User: The target is ubiquitin-like modifier hub1.

Target sequence: MIEVLCNDRLGKKVRVKCMPDDTVGDFKKLVAAQTGTDPRRIVLKKWHSVFKDNITLADYEIHDGMSLEMYYS

Starting antibody Fv: VH: QVQLVQSGAEVKKPGSSVKVSCKASGYNFNDQAINWVRQAPGQGLEYLGIIIPILDKTNYNEKFKGRVTITADKSTSTAYMELSSLRSEDTAVYYCARSLIYYEPEEDGFSVWGQGTMVTVSS VL: DVVMTQSPLSLPVTLGQPASISCRSSQSLLSGFGFSDLYWFQQRPGQSPRRLIYQAGNRYSGVPDRFSGSGSGTDFTLKISRVEAEDVGVYYCMQDRKLPYTFGQGTKLEIK

Computed backbone of the complex, before any changes:
């Protein structure tokens, strides 16, 4: 498994264990479980790219130790 | 208090199947992972696989792939491990153990274990 | 699979003396955050395994300070500074870096 960090706009950090072949949608469910939020409201970004739910973490080249930006819609 | 309570001991004949249950309490079952580990008498620990209930996702040790099936029932907070085509070599104590899907190192690393289920395979 | 190799497999120790157990992994256990995903467990006779050490060097709450872990990457050590009678059992290292998770063969600690 890999560990990925999500930072929200309030400076709160959520660090999640996941598999490289998890989709972004699967990953949002893991994040939501830790934050008590609705996974459908989570938007994940790196730089200027918003990640789509049906693509895997590996396909986006999201690796162990990486940090993603997290927003709520 | 966080607990994992397993089903009772079983005696099975070669070629049959066994299904061991692991009921979780004291935490949100859907938000964590359940691992299965076995230990033959006088031997070391051997990993079978994992289920992540919120994703309905499993991963199996290749040694047991095709013979082991791990499932979960979220409504009863219970994980199951089924081992088919039993052999005498499958005689062991079977454990479930919780691991985390998030970073909390003091709570991770199989911090909670079930009491174990003895499965004896004999003619 | 990541192979975990312990040595020694049998460790007779005199009460009050130190004990040292080695664990080597076939692959680096360093995470992207710089910690080694290496754990130590104690299994007393007739019991489920008990957690001792996480991230190679950190004691779990309730673990006596005579237990210490060290190492990084592929080479790890568990030390007991002064062995007590209650320390009898089998000690396992484990990695959770890559599935399937794997254990060392175990080291049986006995009082001689």
């Amino acid at each position: 498994m890999i560990e990925v960090l999500c930072n929200d706009r309030l400076g709160k950090k959520v660090r999640v264990k996941c598999m490289p072949d998890d989709t972004v949608g699967d990953f949002k469910k893991l994040v939501a479980a830790q934050t008590g939020t609705d996974p459908r409201r989570i938007v994940l970004k790196k730089w200027h790219s918003v990640f789509k739910d049906n693509i895997t973490l590996a396909d986006y080249e999201i690796h162990d130790g990486m940090s993603l930006e997290m927003y709520y819609s | 208090q966080v607990q994992l309570v397993q089903s009772g001991a079983e005696v099975k004949k070669p070629g049959s199947s066994v299904k061991v249950s692991c009921k979780a309490s004291g935490y949100n079952f859907n938000d964590q992972a359940i691992n299965w580990v076995r230990q033959a008498p006088g031997q070391g620990l051997e990993y079978l696989g994992i289920i992540i209930p919120i994703l309905d996702k499993t991963n199996y040790n290749e040694k047991f792939k095709g013979r082991v099936t791990i499932t979960a029932d979220k409504s009863t907070s219970t994980a199951y491990m089924e081992l088919s085509s039993l052999r005498s070599e499958d005689t062991a104590v079977y454990y479930c153990a919780r691991s985390l899907i998030y970073y909390e190192p003091e709570e991770d690393g199989f911090s909670v274990w079930g009491q174990g289920t003895m499965v004896t395979v004999s003619s | 699979d990541v192979v975990m190799t312990q040595s020694p497999l049998s460790l007779p120790v005199t009460l009050g003396q130190p004990a040292s157990i080695s664990c080597r992994s076939s692959q680096s256990l360093l995470s992207g955050f710089g910690f080694s995903d290496l754990y130590w467990f104690q299994q007393r006779p007739g019991q489920s395994p008990r957690r001792l050490i996480y991230q190679a060097g950190n004691r779990y709450s309730g673990v006596p300070d005579r237990f210490s872990g060290s190492g990084s990457g592929t080479d790890f050590t568990l030390k007991i500074s002064r062995v007590e009678a209650e320390d009898v059992g089998v000690y396992y290292c484990m990695q959770d870096r890559k599935l399937p998770y794997t254990f060392g063969q175990g080291t049986k600690l006995e009082i001689k």

All structures and binding effects discussed here are computed, not measured.

What does L:G32→R do in the first trial, with each chain numbered sequentially and the antibody's marked H: and L:?

Model: It ranks about the same, so the starting design stays. In CDR-L1, the glycine backbone hydrogen-bonds to target D64. Arginine bonds to the backbone of D64 and rests against target D64 and G65, but L:R97 loses its backbone bond to target M1, which may cancel the gain.

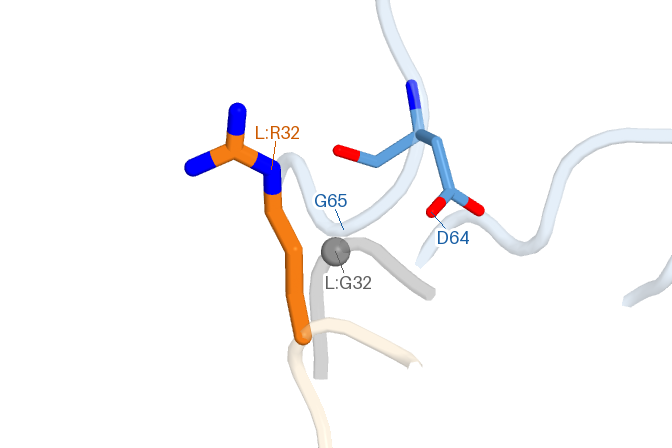
L:G32→R beside target D64 and G65, with the old residue gray, the new one orange and target residues blue. Each close-up shows one of several predicted models, with close polar atoms joined by dashes; the description keeps to bonds found in a majority of the models.

User: What about L:F35→Y?

Model: The modelled interface improves, and this becomes the best design so far. The CDR-L1 phenylalanine only grazes target R15, whereas tyrosine hydrogen-bonds to target E3. The added hydroxyl probably helps by giving that carboxylate a partner.

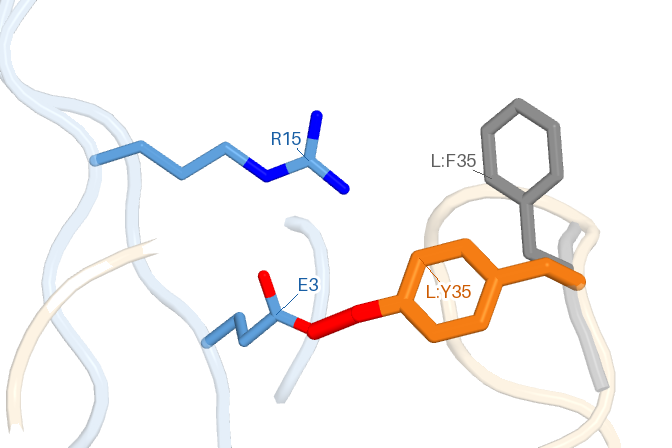
L:F35→Y with target E3 and R15.

User: How does H:D31→L fare on that design?

Model: The predicted effect is neutral, and the mutation is not kept. Aspartate in CDR-H1 has no stable target contact, while leucine lies against target A33 and Q34. H:I54 also meets target A33, and L:F33 meets target L5, but losing the backbone bond from H:Y103 to target R15 may offset this packing.

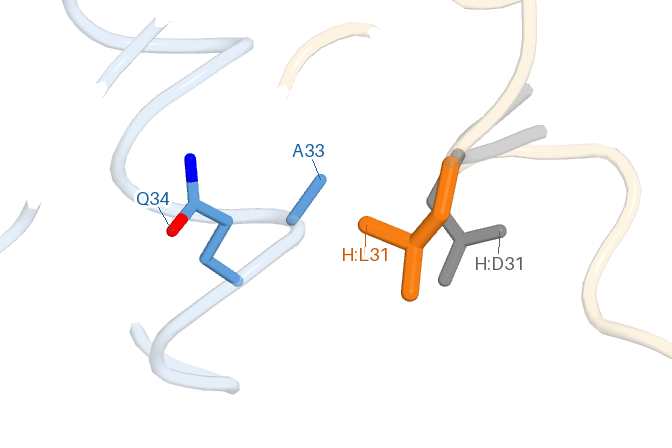
H:D31→L with target A33 and Q34.

User: And H:I50→M?

Model: It ranks worse. This CDR-H2 position trades a faint contact with target M19 for an equally faint one with target M1. H:K57 also stops packing against M19, a plausible source of the cost.

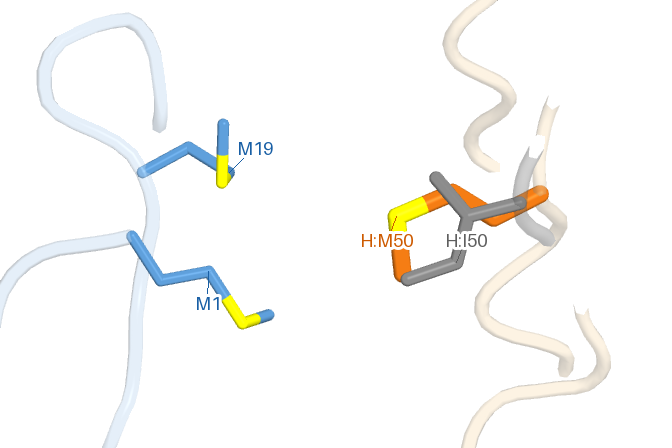
H:I50→M with target M1 and M19.

User: What happens with L:F33→D?

Model: It is predicted to be very damaging. The CDR-L1 ring lies across target E3, R15 and G65, and with aspartate the antibody cannot be placed reliably. A short carboxylate likely gives up that packing while bringing negative charge near E3.

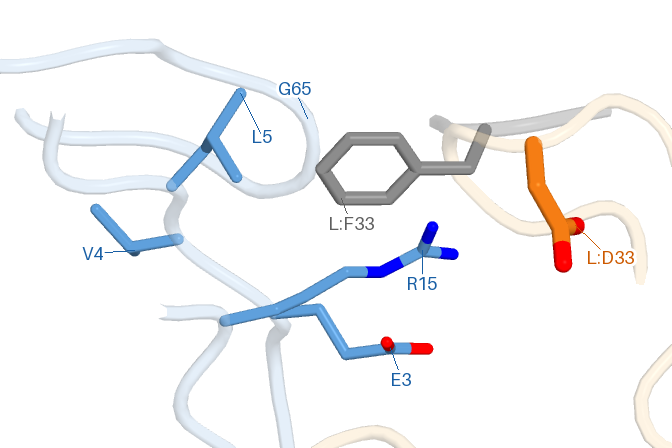
L:F33→D laid onto the earlier design's pose, with target E3, V4, L5, R15 and G65.

User: And L:S31→F, in the same loop?

Model: The modelled interface deteriorates sharply. Serine just brushes target D64, and the variant has no dependable binding mode. A bulky, nonpolar ring may not fit beside this acidic loop residue.

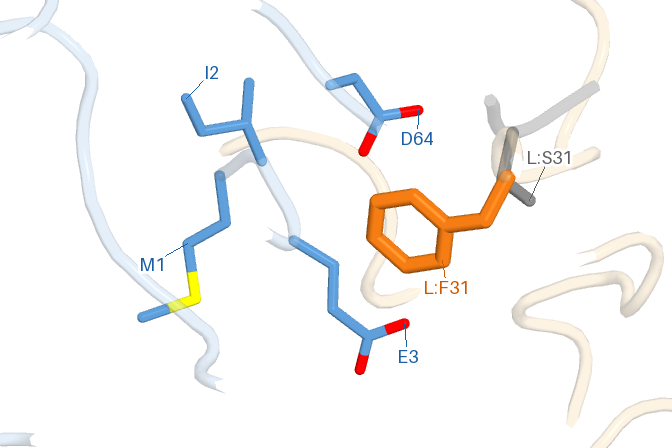
L:S31→F with target M1, I2, E3 and D64.

User: What does L:G32→K do?

Model: The predicted effect is negative, so glycine stays. Lysine keeps the backbone bond to target D64 and adds packing on target D64 and G65, while L:F33 gains target L5. Arginine packs similarly without a net penalty, so the cost may lie elsewhere, in H:K57 losing its contact with target M19.

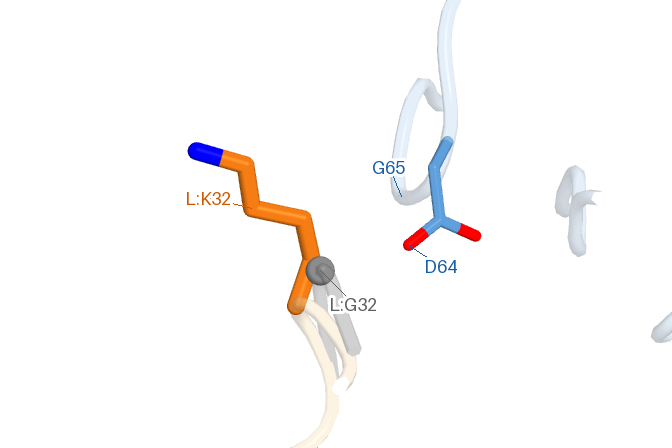
L:G32→K with target D64 and G65.

User: How about H:L55→Y?

Model: It is superior by the score and becomes the best design so far. Leucine in CDR-H2 sits against the target helix at D26, K29 and L30. Tyrosine keeps D26 and L30, gives up K29, and both packs against and hydrogen-bonds to target D22. A ring with a polar tip seems to suit this partly acidic surface. H:N59 also gains contact with target M19, and L:L99 with target M1.

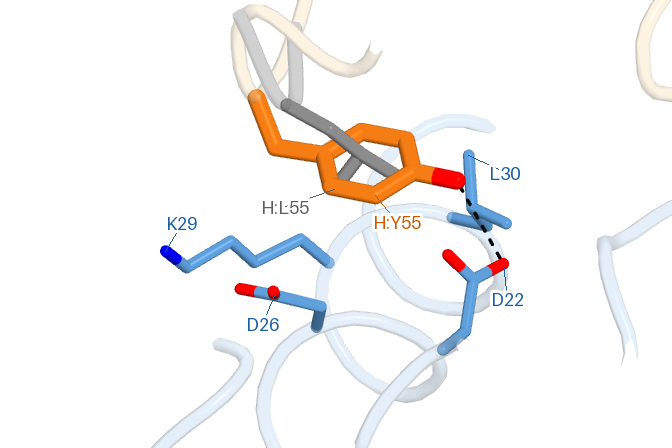
H:L55→Y with target D22, D26, K29 and L30.

User: With that tyrosine in place, what does H:D31→L do?

Model: This time it ranks worse. Aspartate now skims target A33, and leucine packs against it, without the target Q34 contact it makes in the earlier trial. L:L99 loses target M1, which may outweigh the small local gain.

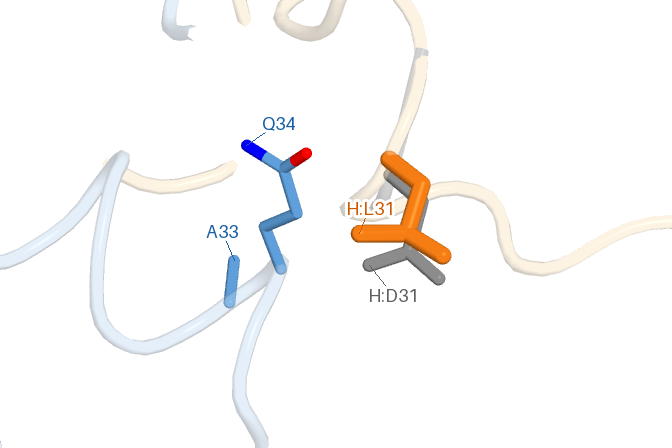
H:D31→L with target A33 and Q34.

User: What about L:F33→T?

Model: The predicted effect is strongly negative. Phenylalanine covers target E3, R15 and G65, while threonine yields no trustworthy complex. Since threonine is uncharged, losing the ring looks like the problem it shares with aspartate.

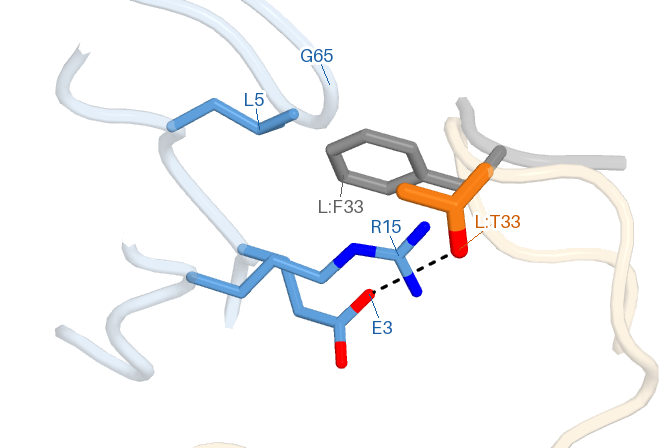
L:F33→T with target E3, L5, R15 and G65.

User: And H:I52→Y?

Model: It is far inferior by the score. Isoleucine in CDR-H2 lightly touches target M1, M19 and L30, and tyrosine packs against M19. These contacts do not explain so large a drop.

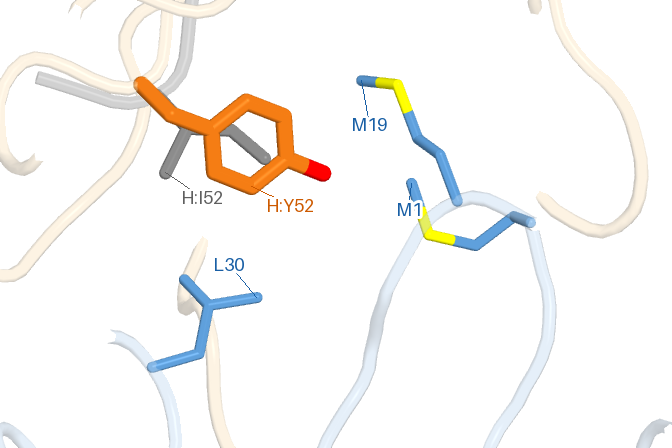
H:I52→Y with target M1, M19 and L30.

User: How does H:K57→H turn out?

Model: The modelled interface deteriorates greatly. This CDR-H2 lysine lies along target M19 and forms salt bridges with target D21 and D22. With histidine the pose is uncertain, probably because a shorter, mostly neutral side chain cannot serve the acidic pair.

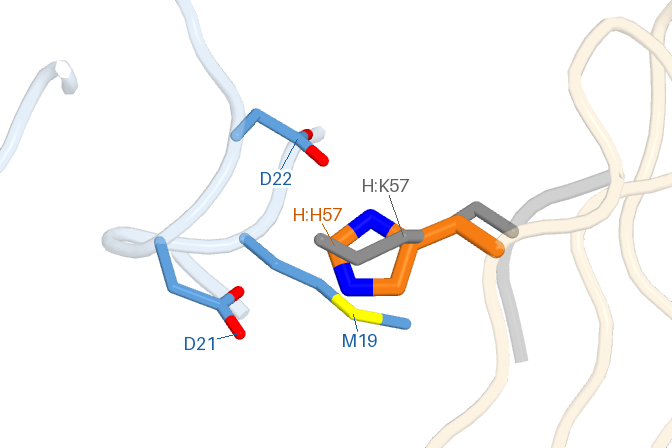
H:K57→H with target M19, D21 and D22.

User: What does H:Y55→F do?

Model: It ranks far worse. Phenylalanine lacks the hydroxyl that bonds to target D22, and no reliable pose emerges. Leucine supports a pose without that bond, so the inference is that a large ring here needs its polar tip.

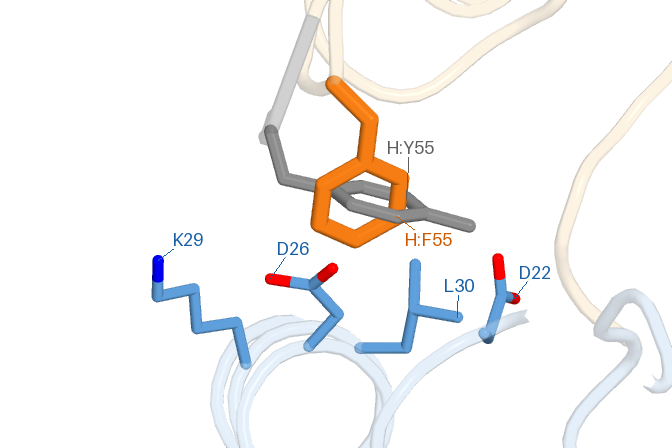
H:Y55→F with target D22, D26, K29 and L30.

User: And L:F33→I?

Model: It is predicted to be severely damaging. The ring's contacts with target E3, R15 and G65 give way to a complex that cannot be modelled with confidence. Taken with aspartate and threonine, this suggests that the site needs a broad, flat side chain and that hydrophobicity is not enough.

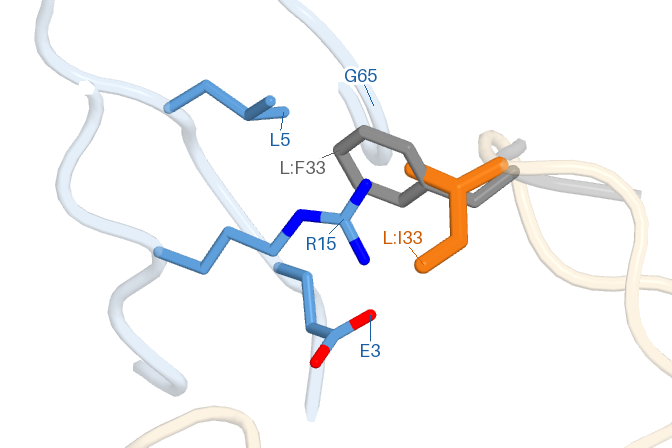
L:F33→I with target E3, L5, R15 and G65.

User: What about H:I52→T?

Model: It ranks much worse than the best design so far. Isoleucine sits at the edge of target M1, M19 and L30, and threonine leaves the placement unresolved. As tyrosine also fares badly, this nonpolar patch may call for a medium-sized aliphatic residue, however light the contacts look.

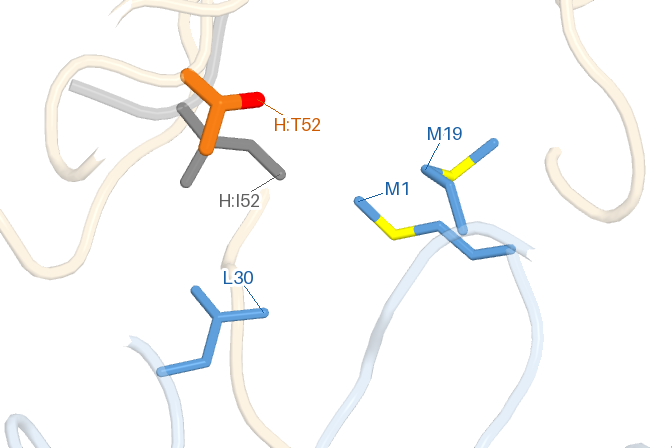
H:I52→T with target M1, M19 and L30.

User: How does L:D37→R fare?

Model: It is predicted to be highly advantageous and is carried forward. Aspartate in CDR-L1 makes no lasting target contact, whereas arginine hydrogen-bonds to the backbone of target M1, and L:F33 gains packing on target L5. Arginine also comes close to the like charge of target K17, but the benefit of its longer reach apparently outweighs any repulsion.

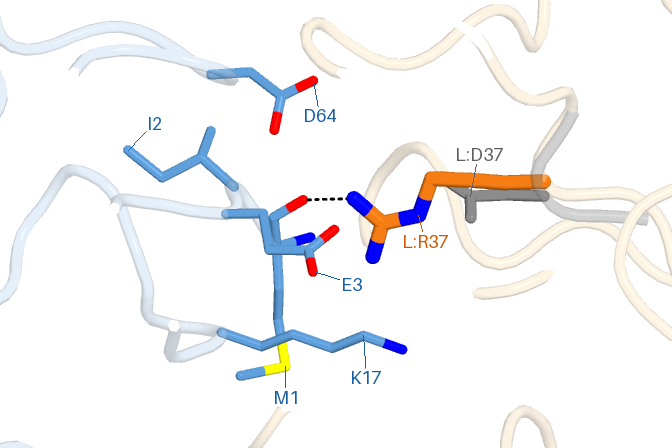
L:D37→R with target M1, I2, E3, K17 and D64.

User: And L:K98→T?

Model: It is predicted to be tolerated, ranking about level, and is not kept. Either residue at this CDR-L3 position only grazes target M1, so the side chain probably contributes little.

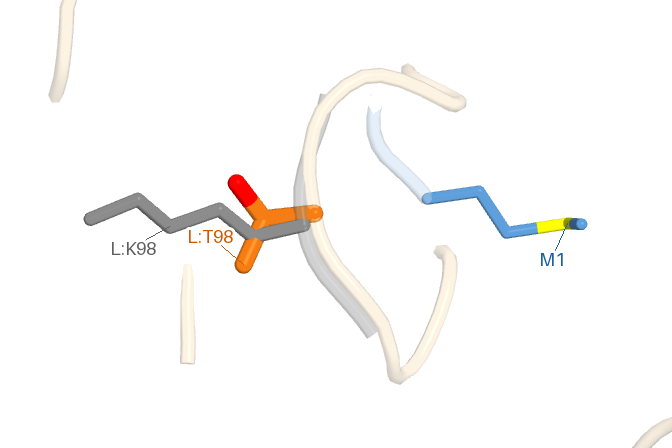
L:K98→T with target M1.

User: Which design is best overall, and what does this target want from a binder?

Model: The best carries L:F35→Y, H:L55→Y and L:D37→R. It ranks far better than the start, and its interface is predicted with confidence.

Final sequence: VH: QVQLVQSGAEVKKPGSSVKVSCKASGYNFNDQAINWVRQAPGQGLEYLGIIIPIYDKTNYNEKFKGRVTITADKSTSTAYMELSSLRSEDTAVYYCARSLIYYEPEEDGFSVWGQGTMVTVSS VL: DVVMTQSPLSLPVTLGQPASISCRSSQSLLSGFGYSRLYWFQQRPGQSPRRLIYQAGNRYSGVPDRFSGSGSGTDFTLKISRVEAEDVGVYYCMQDRKLPYTFGQGTKLEIK

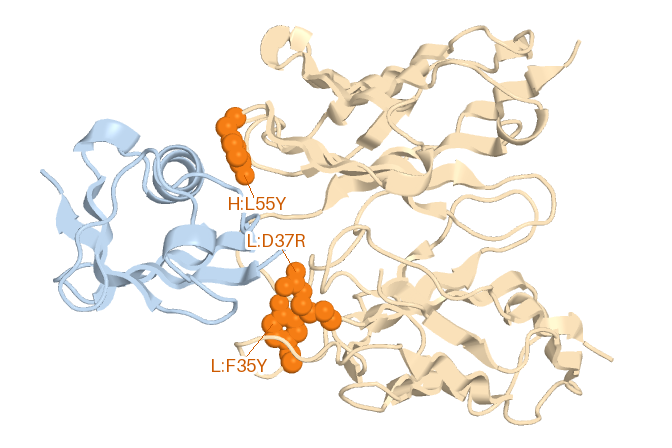
The whole final complex, with the target pale blue, the binder pale orange and the side chains that differ from the start as orange spheres.

The predictions favor hydrogen-bond donors with enough reach: tyrosine at L:35 for target E3, tyrosine at H:55 for target D22, and arginine at L:37 for the backbone of target M1. They also favor keeping the ring of L:F33 over target E3, L5, R15 and G65, the long, positive H:K57 beside target M19, D21 and D22, and isoleucine at H:50 and H:52.

Other modelled contacts come from positions these trials leave untested. H:I101 and H:Y103 pair backbone to backbone with the target strand at K17 and R15. H:D108 and L:D96 form salt bridges with target K17, and L:R97 forms one with target D64.

The predictions argue against a non-aromatic residue at L:33, a bulky ring at L:31 or H:52, threonine at H:52, phenylalanine at H:55 and histidine at H:57. They also give no reward for extra packing at L:32 or H:31, where each local gain comes with a contact lost elsewhere.